Client: The target is a DUF1652 domain-containing protein from Pseudomonas: MMTLGLCSLELRNIIECAFLPAHCTCTLAPDQSLTVQVTDPVTGQVELMVTGISTDRLNSSRAISVLISELRQDLEHNRTTFPHALAG

The starting nanobody, numbered sequentially, is: EVQLVESGGGLVKPGGSLRLSCAASGFTFSSYLMAWFRQAPGKEREFVSAIDSGGNTNYVDSVKGRFTISRDNAKNSLYLQMNSLRAEDTAVYYCAASRTNKIGPHYIDYWGQGTLVTVSS

Folding the sequences together gives this model.
């Protein structure tokens, strides 16, 4: 965190903006971890949620970029294979 | 063998309350992210709420302030307290478990059979 100089609000805004036009909410949990929730703005359905993201490791622009790339891969996986159909 | 067994569904009037339970067995309950999903007639199954192994809770916006998820690791049980119920909450509610901290169709490892909640006057 210190090498990048971002406060928690700036970090959350960067992550949230990375998923526009989808609605992304990034919140700090009581255990100091991040939760990222991506919601379809038309249906209101949650397309991806990831909890427990360690902020201790988000200490460089590269670490933040890797996180965003991983979240985008997870989101695309949910959208393209089984957007809301669940195997039973 | 892993089992998730929901209970507590039923018929309730608008504005009423129900408490759903999910009894889990066959896995290390305390280490899993637990979640509730629901499926209304003619619609796709959708996320409702989750509680991770650290106790952090998340909700879809439409239920915030009305629904409360909780877990009891000693009893291997997951709960959903549903207050101020509305007709649009009518659905089959499913208990779900993920070994990851991710939620989505590919990240849910186990599903329950579902319990029907009907909100109707």
């Amino acid at each position: 965190m210190m090498t990048l100089g971002l406060c928690s609000l700036e970090l959350r805004n960067i992550i949230e903006c990375a998923f526009l036009p989808a609605h992304c909410t990034c919140t700090l949990a009581p255990d100091q971890s991040l939760t990222v929730q991506v919601t379809d703005p038309v249906t209101g359905q949650v397309e991806l949620m990831v909890t427990g993201i360690s902020t201790d490791r988000l200490n460089s622009s590269r670490a933040i970029s890797v996180l965003i790339s991983e979240l985008r891969q997870d989101l695309e996986h949910n959208r393209t294979t089984f957007p809301h159909a669940l195997a039973g | 063998e892993v089992q998730l067994v929901e209970s507590g569904g039923g018929l309730v009037k608008p504005g009423g309350s129900l408490r759903l339970s999910c009894a889990a067995s066959g896995f290390t309950f305390s280490s899993y992210l637990m979640a509730w999903f629901r499926q209304a007639p003619g619609k796709e199954r959708e996320f409702v709420s989750a509680i991770d192994s650290g106790g952090n809770t998340n909700y879809v916006d439409s239920v915030k302030g009305r629904f409360t998820i909780s877990r009891d690791n000693a009893k291997n049980s997951l709960y959903l307290q549903m207050n101020s119920l509305r007709a649009e909450d009518t659905a089959v509610y499913y208990c779900a478990a993920s070994r990851t901290n991710k939620i989505g169709p590919h990240y849910i490892d186990y599903w329950g059979q579902g319990t029907l909640v009907t909100v109707s006057s």

Consultant: Every structure and binding effect here is computed rather than measured.

Client: After Asn101Ser + Ile103Arg, does binding to the target go down?

Consultant: Yes, predicted binding falls sharply. In the parent, these CDR3 residues pair backbone to backbone with target Thr51 and Met49, respectively, and pack against them. The variant has no reliable pose, and neither change can be blamed alone.

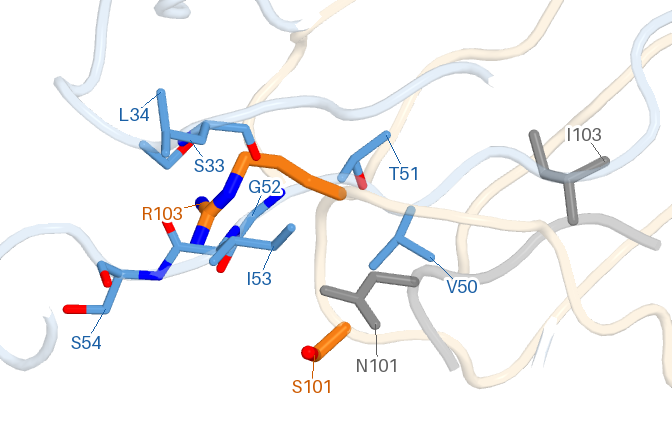
Asn101Ser + Ile103Arg overlaid on the parent's pose, with old side chains gray, new ones orange, and target residues, including Val50 and Thr51, blue. In every panel, a dashed line is a polar contact in that particular model; the discussion ignores those that don't recur across predictions.

Client: Would you expect Gly104Asp to help this binder engage the target?

Consultant: No, it should hinder engagement severely. This CDR3 glycine only grazes target Asn78, yet with aspartate the binder cannot be placed confidently. Perhaps there is no room for a side chain.

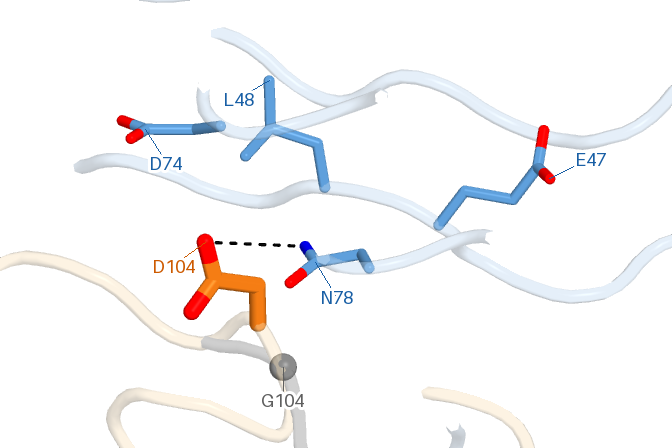
Gly104Asp near target Glu47, Leu48, Asp74 and Asn78.

Client: Is the Asp52Tyr + His106Gln variant a stronger binder?

Consultant: No, it's predicted to be far weaker. The parent's Asp52, in CDR2, hydrogen-bonds to target Thr51, while His106, in CDR3, rests against target His77 and Thr81. No dependable pose emerges, and either change could be responsible.

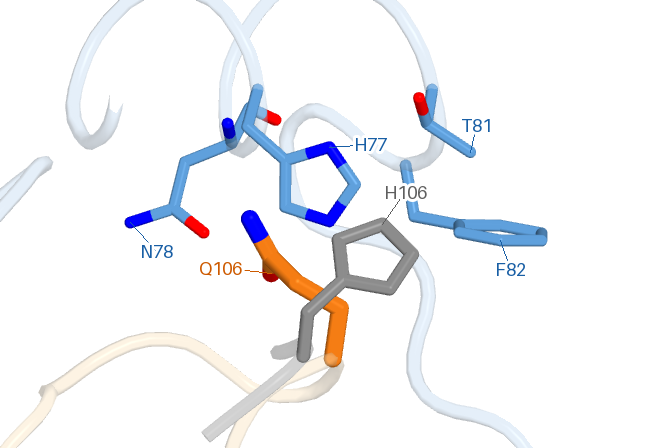
His106Gln overlaid on the parent's pose, near target His77, Asn78 and Thr81.

Client: Does binding drop after Lys102Leu?

Consultant: Yes, it's predicted to drop. Lys102, in CDR3, lies against target Val50 and forms a salt bridge with target Asp74. Leucine cannot pair with that charge, a likely cost, though its pose is uncertain.

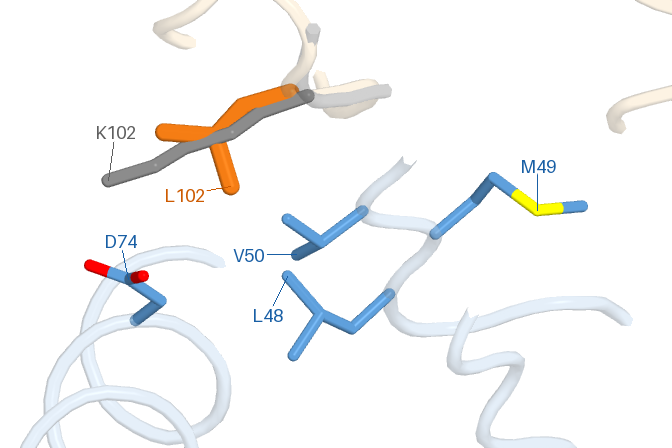
Lys102Leu beside target Val50 and Asp74.

Client: Would you expect Asn58Phe to help?

Consultant: Yes, it should help. At this CDR2 position, asparagine touches only target Met49, whereas phenylalanine also reaches Thr35 and Thr51, plausibly covering the target's strands better. Elsewhere, binder His106 gains a backbone hydrogen bond to target Asn78, while binder Val60 leaves target Val46. This variant becomes the parent.

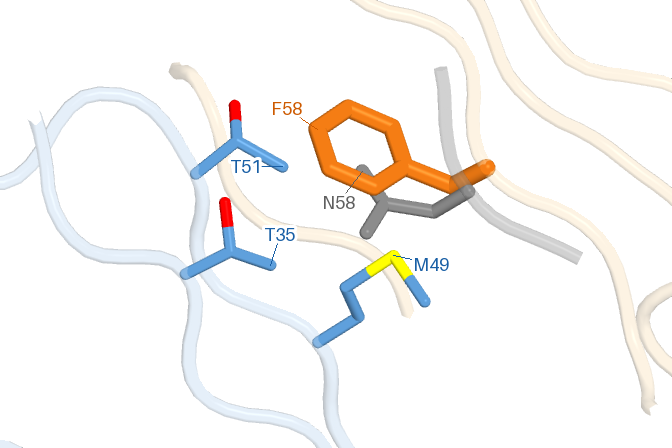
Asn58Phe with target Thr35, Met49 and Thr51.

Client: Is the Tyr107Phe variant a stronger binder?

Consultant: No, it's predicted to bind about as well. Tyr107, in CDR3, hydrogen-bonds to Asp74 and His77 on the target's helix. Phenylalanine loses those bonds but still lies against target Asp74 and Asn78, suggesting the ring matters more than the hydroxyl. The parent keeps tyrosine.

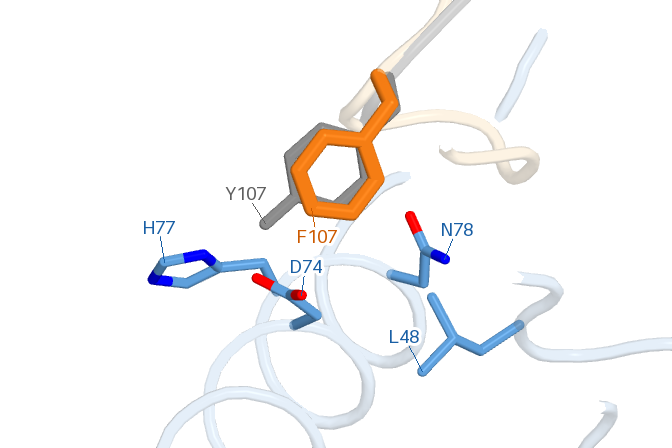
Tyr107Phe near target Asp74, His77 and Asn78.

Client: After His106Tyr, does binding go down?

Consultant: No, predicted binding goes up instead. Tyrosine keeps histidine's packing against target His77 and Asn78 and the backbone bond to Asn78, but loses a hydrogen bond to Thr81. The contacts don't explain the gain, though the larger ring may fit better. The change is carried forward.

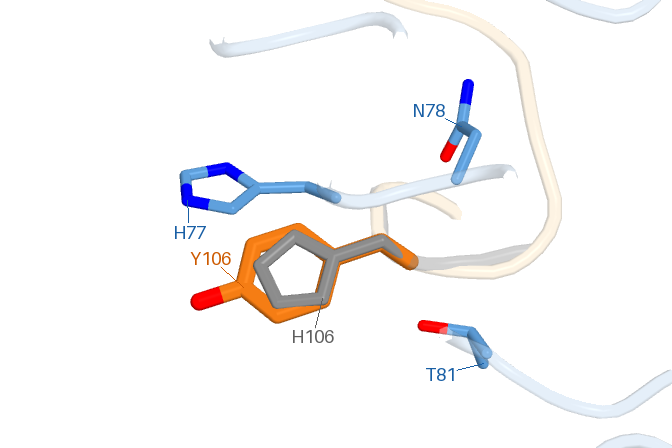
His106Tyr beside target His77, Asn78 and Thr81.

Client: Would Tyr107Ser help the binder engage?

Consultant: No, it should hinder engagement badly. Serine keeps a hydroxyl but lacks the ring that lies against target Asp74 and Asn78, and the modelled binder finds no settled position. That again points to the ring.

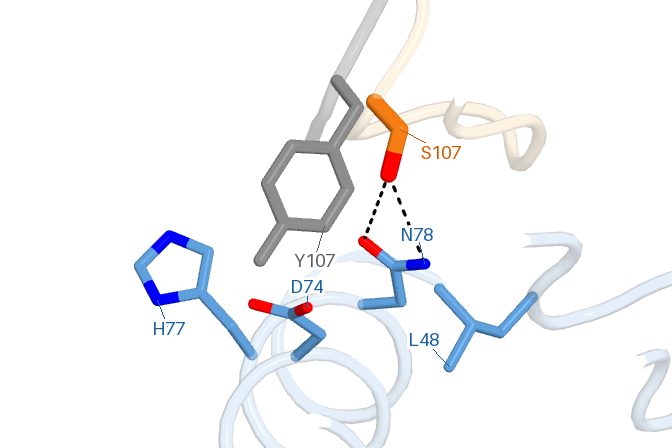
Tyr107Ser with target Leu48, Asp74, His77 and Asn78.

Client: Does Tyr106Arg make a stronger binder?

Consultant: No, a much weaker one is predicted. Arginine touches and hydrogen-bonds to target His77 and Thr81, but gives up tyrosine's contacts with Asn78. Binder Ile103 also loses its backbone bond to that asparagine. The new bonds apparently cannot make up for a loop seated differently.

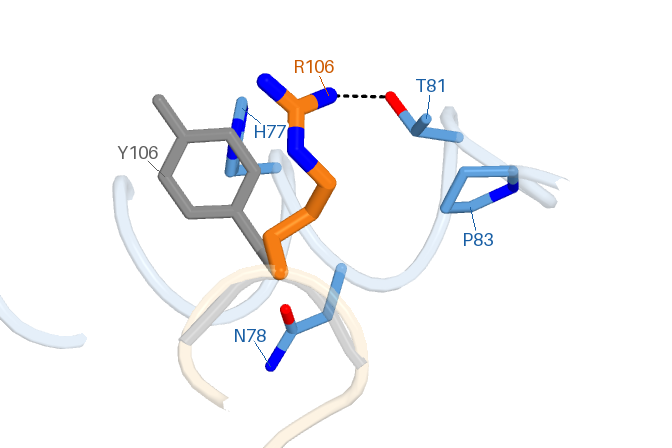
Tyr106Arg near target His77, Asn78, Thr81 and Pro83.

Client: Does binding fall with Gly104Pro?

Consultant: Yes, computed binding falls steeply, leaving no trustworthy pose. Proline restricts the backbone and adds bulk near target Asn78. Taken with the aspartate round, this suggests the loop needs glycine's small size or flexibility.

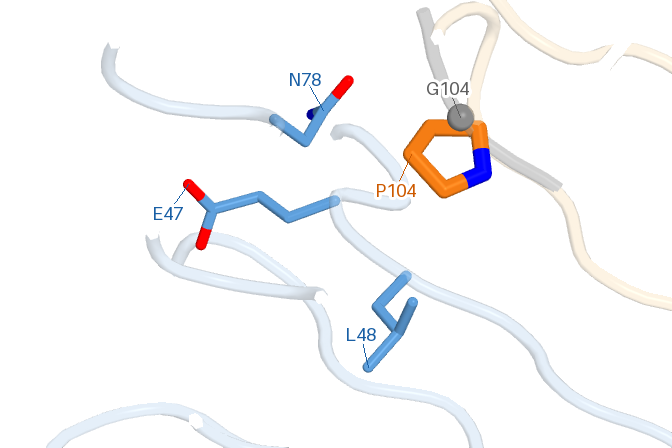
Gly104Pro beside target Glu47, Leu48 and Asn78.

Client: Would you expect Leu33Asn to improve engagement?

Consultant: No, it should hinder it greatly. Leu33, in CDR1, only brushes target Thr51, and asparagine makes no lasting target contact. That hardly explains so large an effect. Binder Ile103 loses its backbone bond to target Asn78, so leucine may support CDR3's shape.

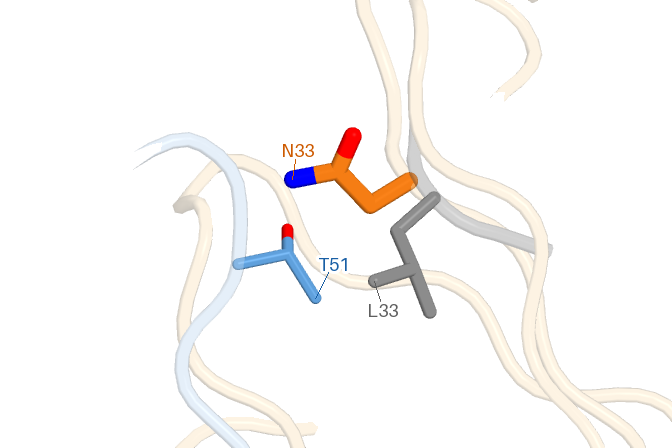
Leu33Asn near target Thr51.

Client: Is the Tyr107Arg variant a stronger binder?

Consultant: No, it's predicted to be far weaker. Tyrosine contacts target Asp74, His77 and Asn78, whereas the arginine variant cannot be placed reliably. A positive charge near an aspartate looks attractive, but seems no substitute for the ring.

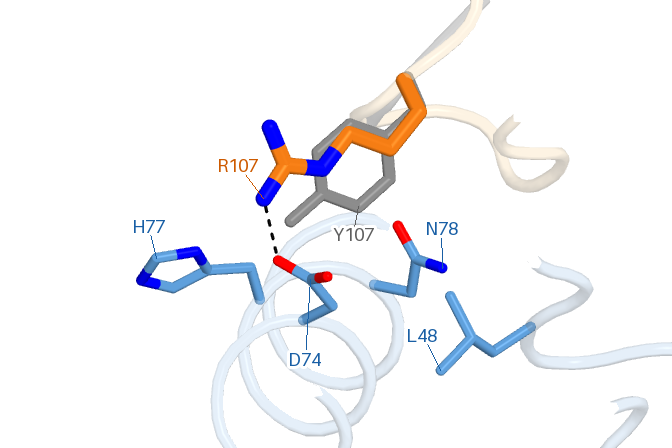
Tyr107Arg beside target Asp74, His77 and Asn78.

Client: After Phe58Asn + Ile103Val, does binding go down?

Consultant: No, predicted binding rises, and this becomes the parent. Restoring Asn58 gives up target Thr35 and Thr51, while Val103 keeps isoleucine's contacts with target Met49 and Asn78. In the framework, Val60 regains target Val46 and Trp111 loses target Leu86. Since phenylalanine helps in an earlier round, the smaller valine may drive the gain, but no variant isolates it.

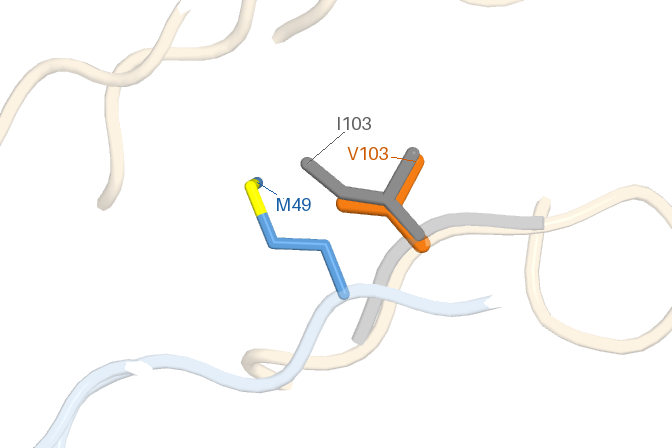
Ile103Val beside target Met49.

Client: Would you expect Asn58Ile + Pro105Glu to help?

Consultant: No, it should hinder engagement severely. Isoleucine reaches target Thr35 and Thr51 as well as Met49. In CDR3, however, proline nestles against target Asn78, Thr81 and Pro83, while glutamate touches only Phe82. Losing proline's fit and rigidity seems the likelier cause, though the two changes cannot be separated.

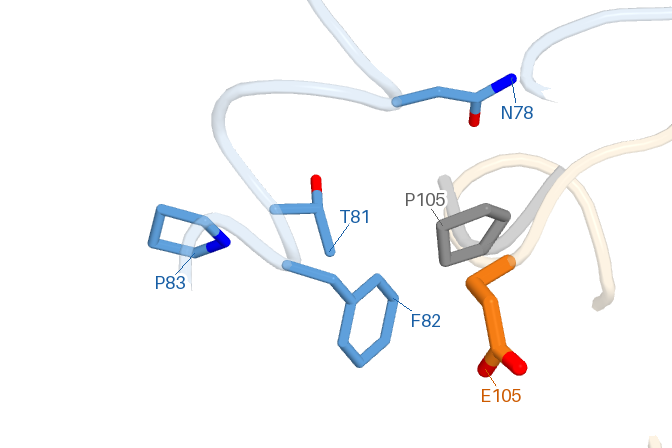
Pro105Glu near target Asn78, Thr81, Phe82 and Pro83.

Client: Does Asn58Phe + Tyr106Gly make a stronger binder?

Consultant: No, a weaker one is predicted. Phenylalanine again adds contacts with target Thr35 and Thr51. Glycine makes backbone bonds to target His77 and Asn78, but loses tyrosine's packing against both and against Thr81. The missing ring probably outweighs anything Phe58 adds, though neither change is made alone on this parent.

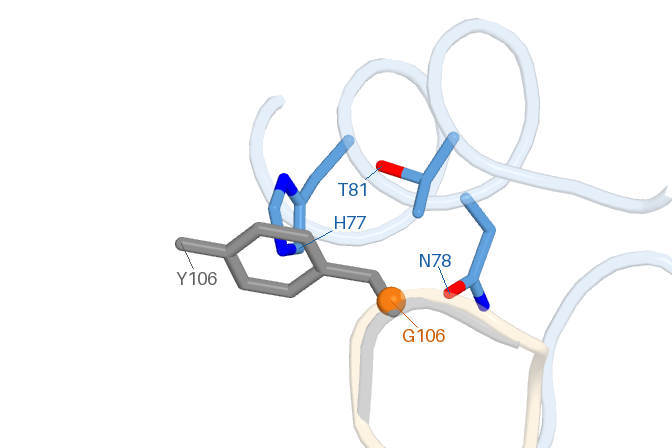
Tyr106Gly with target His77, Asn78 and Thr81.

Client: Does binding go down after Lys102Val?

Consultant: Yes, computed binding goes down. Valine still rests against target Val50 and Asp74, but the salt bridge is gone. Together with the leucine round, this suggests that lysine's charge matters.

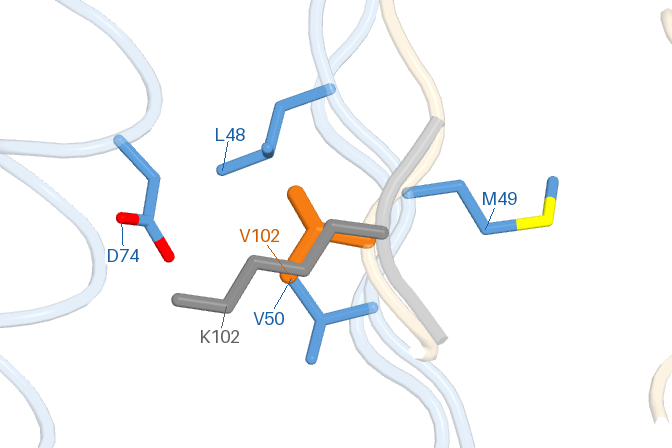
Lys102Val beside target Val50 and Asp74.

Client: Would Tyr107Phe help on this parent?

Consultant: No, predicted engagement seems unaffected. The ring stays against target Asp74 and Asn78, while the hydrogen bonds to Asp74 and His77 disappear and binder Tyr106 leaves target Thr81. The hydroxyl again looks dispensable, and the parent is unchanged.

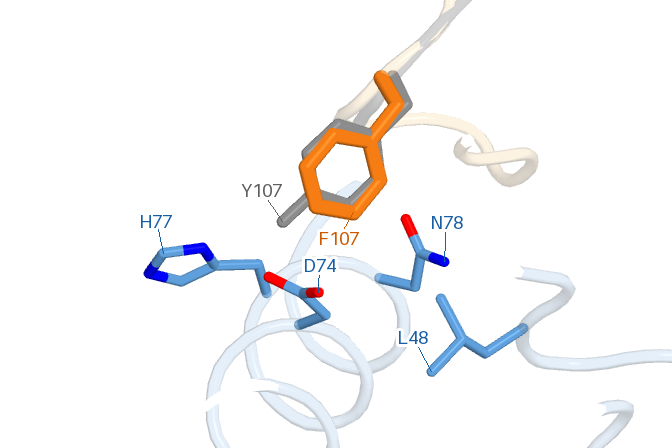
Tyr107Phe with target Leu48, Asp74, His77 and Asn78.

Client: Which design comes out best overall?

Consultant: The one carrying Ile103Val + His106Tyr, with position 58 back to asparagine. Its modelled interface is confident, and it is predicted to bind far better than the start. Its sequence is: EVQLVESGGGLVKPGGSLRLSCAASGFTFSSYLMAWFRQAPGKEREFVSAIDSGGNTNYVDSVKGRFTISRDNAKNSLYLQMNSLRAEDTAVYYCAASRTNKVGPYYIDYWGQGTLVTVSS

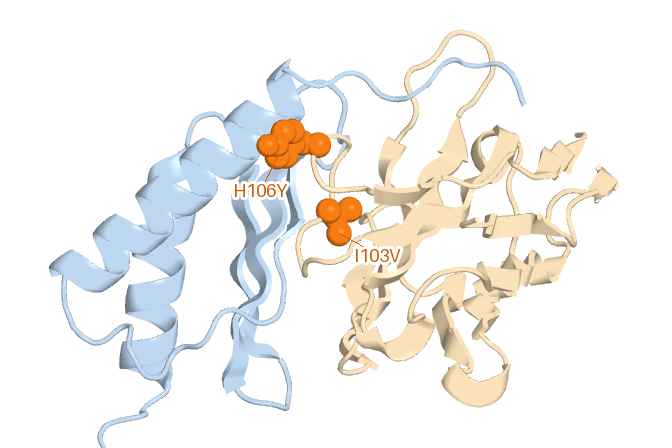
The final complex, with the target pale blue, the binder pale orange, and the Ile103Val + His106Tyr side chains as orange spheres.

Client: What does this target want from a binder?

Consultant: The predictions favor a CDR3 that engages both the target's strand and its helix. Binder Asn101 and Val103 pair with the backbone of target Thr51 and Met49, and a compact hydrophobic side chain appears to suit 103. Toward the helix, they favor a positive lysine at 102 for target Asp74, glycine at 104, probably proline at 105, tyrosine at 106, and tyrosine or phenylalanine at 107.

Outside that loop, they favor keeping binder Leu33 and, less certainly, Asp52. Position 58 accepts asparagine or phenylalanine, the latter helping when introduced alone. They argue against removing the charge at 102, replacing Gly104, or trading the rings at 106 and 107 for arginine or a very small residue.